# A two-helix minibinder against a bacterial STAS/SEC14 domain protein

The starting design is a 65-residue minibinder, with a proline-rich leading loop and two helices, set against a bacterial STAS/SEC14 domain-containing protein. All structures and binding effects described here are predicted by computation, not measured.

Target: MFTVVKEQGPNVIVEAEGMIHSSDYDVLTPTLEGVVKEHGHANLMIIAEGLKGETPRAMTKDAEFGFGVYKDVKKFALVSDETWLRVAVHMMSPFTGTEEKVFGLDERADAEAWLTA

Starting design: GPPPDDGPPVDEQSAEFLRALDRMFLRSLRKAIREGDIRAVLYPIARYVLMLALHPFFQARARAQ

Predicted complex (target, then binder):
């Protein structure tokens, strides 16, 4: 489940927990599209505590997001202690125009400071 | 309780995903080639590879729900 916990200017902070379903992207994607329309770009933080994965239909929405609105995301912060998530971000970061950084769950304030700088 | 129903069974969802990913990848790649930017070419490839690598992991977790 995605929960938008803060939206301030171009900055969007989302909590991700449990299993992600396709309907979670029906909230996230329009939120970022609206921010991009208003501000010309977006900055995104995902706080992932207890994230288990996503359904294959959610993966379709994830791919649509990645090939679509994510191209207008300038900064992306992952706040998670999950090794598999941290590795996935690290592997993608050389290939995207988005500046991506990984933080631990106890580093949320540092992540917000970096995201909004 | 069980998670919300996300539509058809997991295997059908996986088939939909793989077809959609191929279409999105090809469209994005053609656009990047038209733009002539090496970074614009590499991103669709990296995204495609990542999604394919994660798919069996996420499929297994979805079945366990």

The binder's loop lies beside target H21, S22 and T55. Helix 1 follows the target helix running from P56 to F67, while helix 2 meets both that helix and the target's W84, M92 and F95. Each candidate is made from the incumbent, the best design so far, and compared with it. Residues belong to the binder unless assigned to the target.

## The contact faces of the helices

F17S/F25Y/L54Q is predicted to be strongly deleterious. F17 originally rests against target M59 and T60, while F25 and L54 only graze the target. The candidate has no reliable pose. All three changes add polarity, which may weaken a nonpolar face, but their effects cannot be separated.

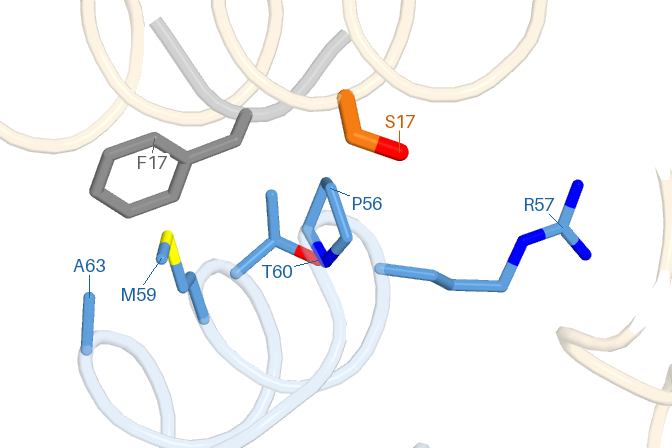
F17S near target M59 and T60, with the old side chain gray, the new one orange and target residues blue. Here and below, any dashes link polar atoms that lie close in one sampled model; the text counts only contacts that most of the models share.

F17L/M24L also ranks far worse and yields no dependable pose. In the incumbent, M24 lies across target A63, E64 and F67. Both replacements remain hydrophobic, so shape may matter as well as greasiness.

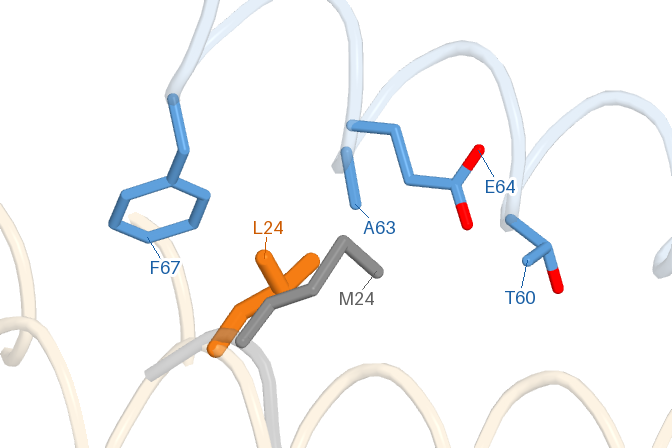
M24L beside target T60, A63, E64 and F67.

V10M/F58G carries a large predicted penalty. Methionine keeps the valine's contact with target P56, but glycine gives up F58's contacts with target G53, E54, M59 and W84. Emptying that site is the likelier cause.

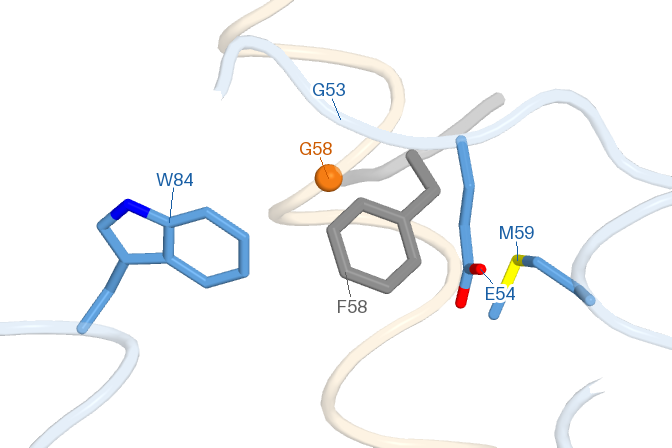
F58G among target G53, E54, M59 and W84.

Q13L/S14V/Y43W ranks far worse, and its placement is uncertain. The original Q13 and Y43 hydrogen-bond to the target backbone at R57 and G66 respectively, and S14 touches target P56. Leucine cannot make a side-chain hydrogen bond, and tryptophan replaces tyrosine's hydroxyl and ring with a bulkier group. Either could contribute.

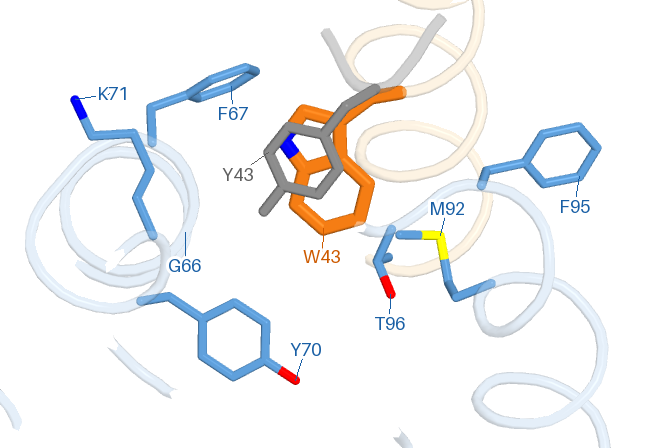
Y43W with target G66, K71, M92 and T96.

M24N alone is predicted to be deleterious. Asparagine still reaches target F67 but loses A63 and E64, and F17 slips off target T60. Methionine's longer, nonpolar chain appears to span this stretch of helix better.

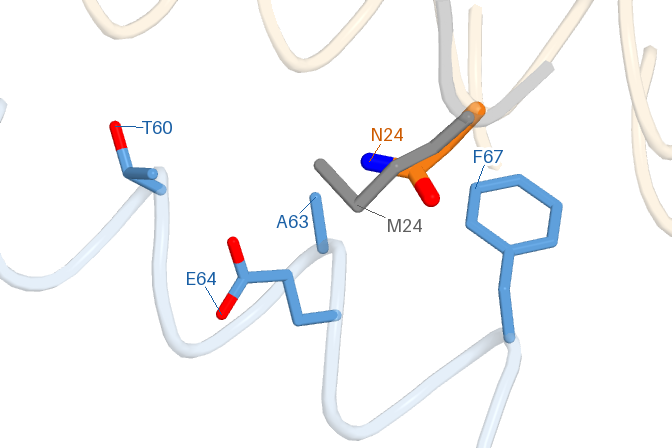
M24N facing target A63, E64 and F67.

## Around target F95 and F67

L42R is predicted to be beneficial and becomes the incumbent. Leucine only brushes target F95, whereas arginine lies against it. A long side chain ending in a flat, positive group can pair well with an aromatic ring, which may explain the gain.

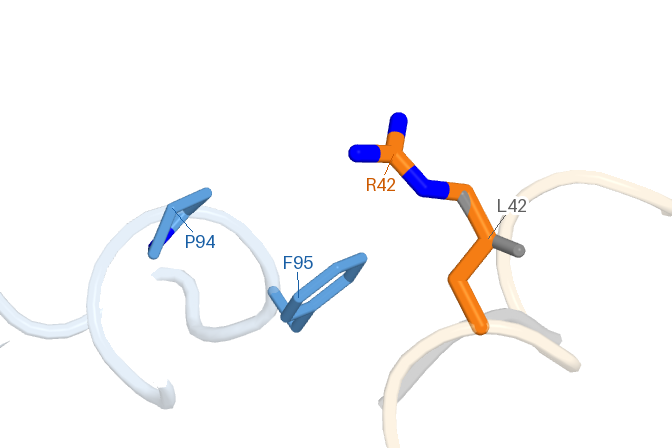
L42R next to target P94 and F95.

S28E/E35R ranks better still, and both changes are carried forward. Glutamate keeps serine's contact with target F67 and adds a salt bridge to target K71; Y43 now touches F67 too. Position 35 makes no lasting contact before or after. The new charge pair is a plausible explanation, although it is not tested alone.

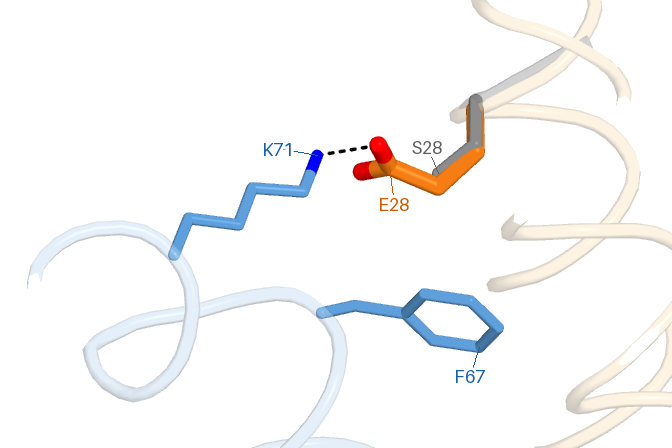
S28E with target F67 and K71.

## The middle of helix 2

A20Y/M51R/L54F is predicted to be strongly deleterious. Y20 reaches target T60, A63 and E64, and F54 reaches target A88 and M91, where the smaller originals made little contact. R51 forms a salt bridge with target D62 but leaves target M59. Meanwhile M24 loses target A63 and E64, and Y43 loses its hydrogen bond. The added bulk seems to displace established contacts.

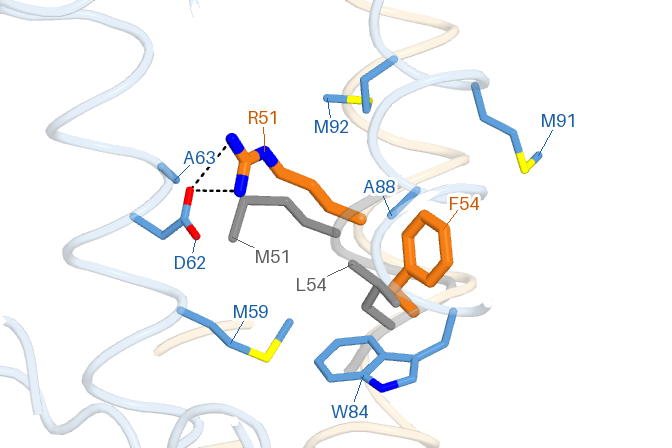
M51R and L54F near target M59, D62, A88 and M91.

R47F/M51N/H55Y likewise ranks far worse. In the incumbent, R47 forms a salt bridge and a backbone hydrogen bond with target D62; phenylalanine trades these for wider nonpolar contact. N51 scarcely reaches target M59 and A63, which methionine covered, while Y55 keeps histidine's contact with M59. This candidate and the previous one both put a polar residue at 51, suggesting, without isolating, a preference for methionine.

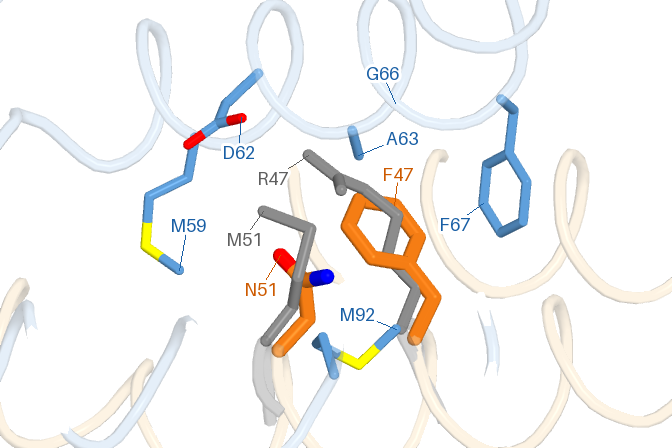
R47F and M51N with target M59, D62, A63 and F67.

With P4N/P44H/A46L, the design ranks worse. Position 4 loses a faint contact with target H21. H44 still meets target F67, and L46 still meets target M92 and F95, but Y43 and R47 both lose F67. The larger residues may crowd their neighbours without reaching any new partner.

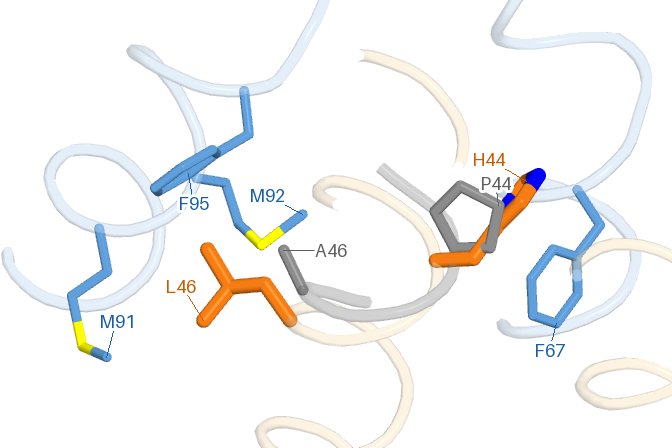
A46L and P44H beside target F67, M92 and F95.

## The leading loop and the end of helix 2

G7E/P8I/F58L is predicted to be beneficial and takes over as the incumbent. E7 has no stable target contact, I8 keeps proline's contact with target R57, and L58 meets the same target residues as phenylalanine. The gains lie nearby: the P3 backbone hydrogen-bonds to target R57, and D5 to target S22. Replacing glycine and proline may let the loop settle differently, with a net gain even though R47 loses its salt bridge.

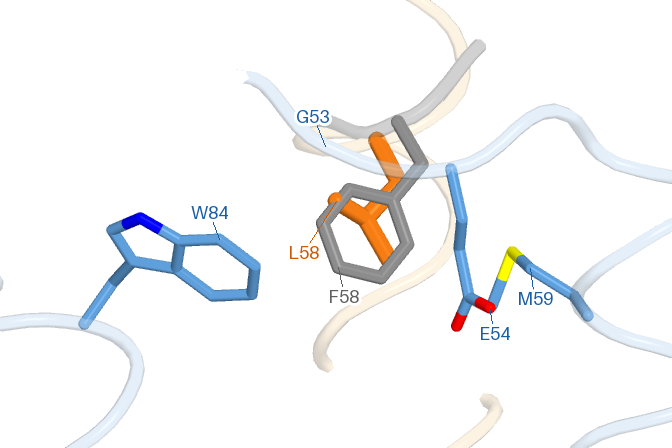
F58L among target G53, E54, M59 and W84.

R47V/L58F is predicted to be neutral, so the incumbent stays. Valine keeps target F67 but not M92, and phenylalanine occupies leucine's site. The salt bridge from E28 to target K71 also disappears, so neither that bridge nor arginine at 47 looks indispensable in this setting.

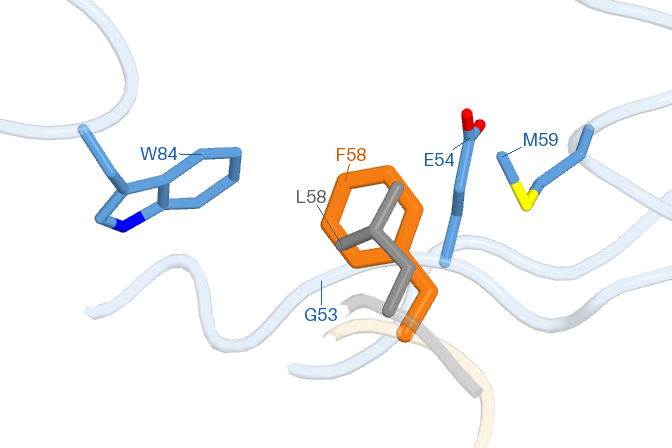
L58F with target G53, E54, M59 and W84.

I8L/A62L ranks worse. L8 barely reaches target R57, which isoleucine lay against. L62 makes firmer contact with target M19 than alanine did, but S14 loses target P56 and L58 loses target G53. Either the altered branching in the loop or the bulk at 62 could be responsible.

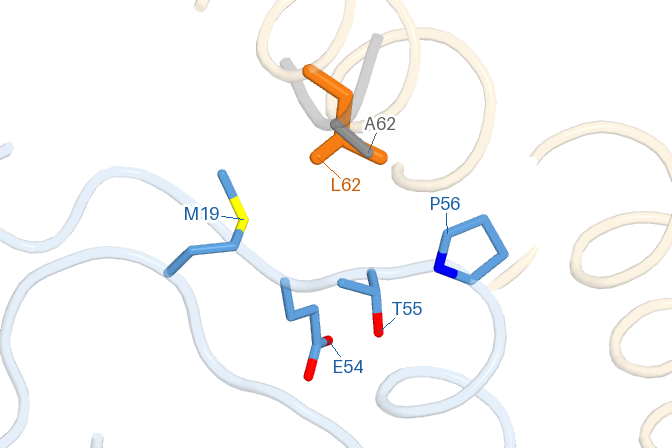
A62L near target M19, E54, T55 and P56.

## Around target P56 and R57

Q13S/E16Y is predicted to be strongly deleterious. Both positions still touch target R57, but serine loses glutamine's hydrogen bond to its backbone, and tyrosine loses glutamate's salt bridge. The hydrogen bond from P3 goes as well. Mere contact with this arginine appears a poor substitute for polar pairing.

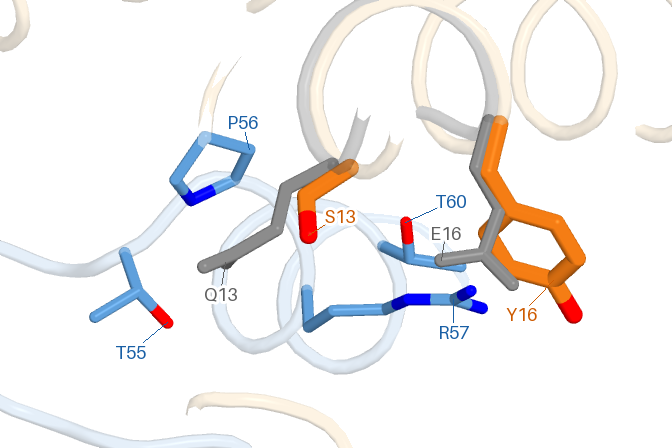
Q13S and E16Y around target P56, R57 and T60.

On its own, F17L ranks worse. Leucine retains target M59 and T60 and adds P56, yet V10 and S14 both lose P56. The aromatic ring may hold helix 1 in a better position, consistent with the earlier candidates that replaced it.

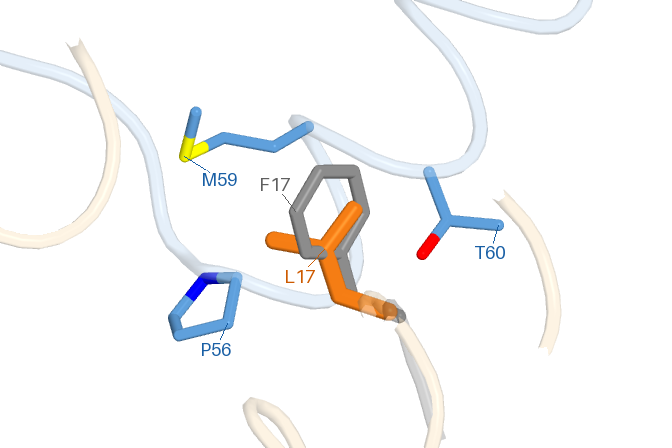
F17L against target P56, M59 and T60.

D5F/S14T/F17P ranks far worse, with no trustworthy pose. The incumbent's D5 hydrogen-bonds to target S22 and T55, which a phenylalanine side chain cannot do. Threonine adds a branch beside target P56, and proline both removes the ring at 17 and is likely to distort helix 1.

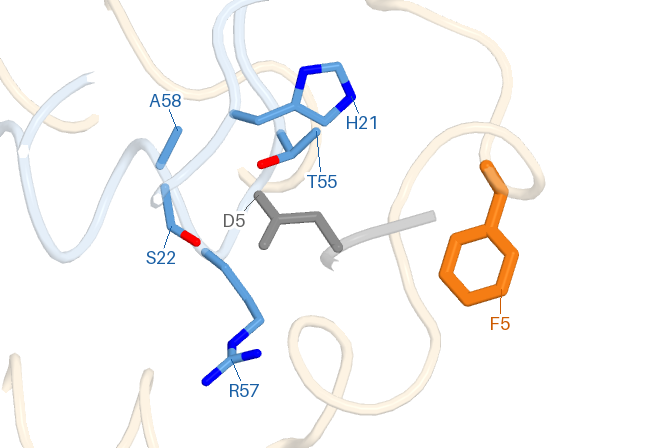
D5F, laid onto the earlier design's pose, near target H21, S22, T55 and R57.

The predicted effect of D5S/Q13S is deleterious. S5 gives up aspartate's hydrogen bonds to target S22 and T55, making a backbone bond to target R57 instead. S13 again lacks glutamine's bond to the R57 backbone. Serine is polar, but is probably too short to stand in at these positions.

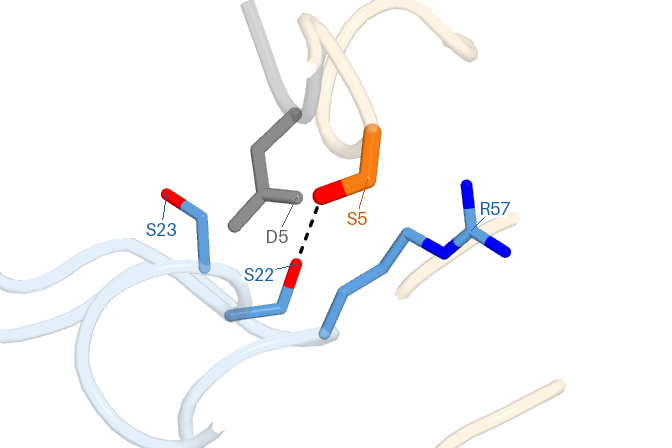
D5S near target S22, S23 and R57, with the old binder laid onto the new pose.

## The site beside target W84

L58F alone is predicted to be neutral and is not kept. Both residues contact target G53, E54, M59 and W84. With phenylalanine, R47 regains its salt bridge to target D62, while L50 loses target A88 and M91. Because this reversal makes little difference, the earlier gain from G7E/P8I/F58L probably comes from the loop changes.

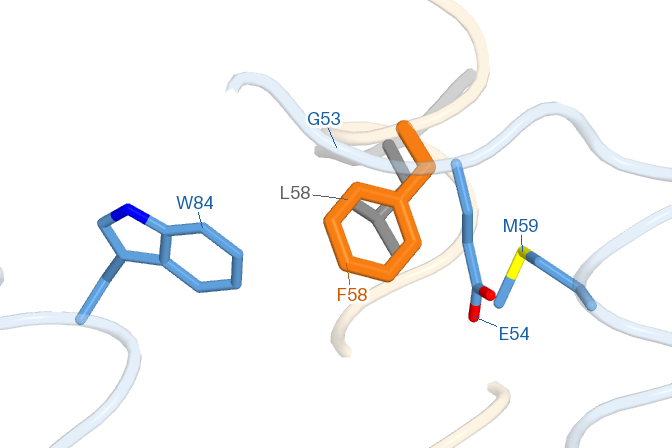
L58F beside target G53, E54, M59 and W84.

## What this target wants from a binder

The best design carries G7E/P8I/S28E/E35R/L42R/F58L. It ranks far better than the starting design, and its interface is predicted with confidence.

Final design: GPPPDDEIPVDEQSAEFLRALDRMFLRELRKAIRRGDIRAVRYPIARYVLMLALHPFLQARARAQ

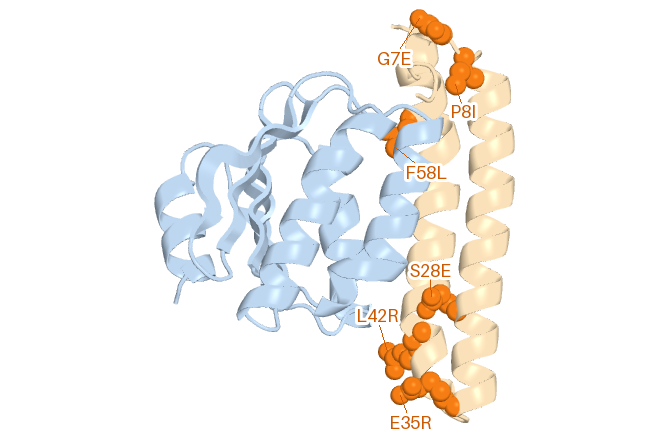
The whole final complex, with the target pale blue, the binder pale orange and side chains that differ from the start as orange spheres.

The predictions favor a well-fitted nonpolar face over target M59 to F67. Single changes support phenylalanine over leucine at 17 and methionine over asparagine at 24. Combined changes suggest keeping M51, and Y43 with its hydrogen bond to the target backbone. Position 58, beside target W84, accepts either leucine or phenylalanine.

Around that face, the predictions favor polar side chains that reach their partners: D5 for target S22 and T55, and Q13 and E16 for target R57, although these are only tested in combinations. Arginine is preferred to leucine at 42, even though its contact with target F95 does not persist in the final model. E7/I8 and E28/R35 are supported as pairs.

The changes to avoid, on these predictions, are those that empty the site at 58, replace the ring at 17, shorten the polar anchors, or add bulk that dislodges neighbouring residues. A new contact is worth little if it costs the ones already in place.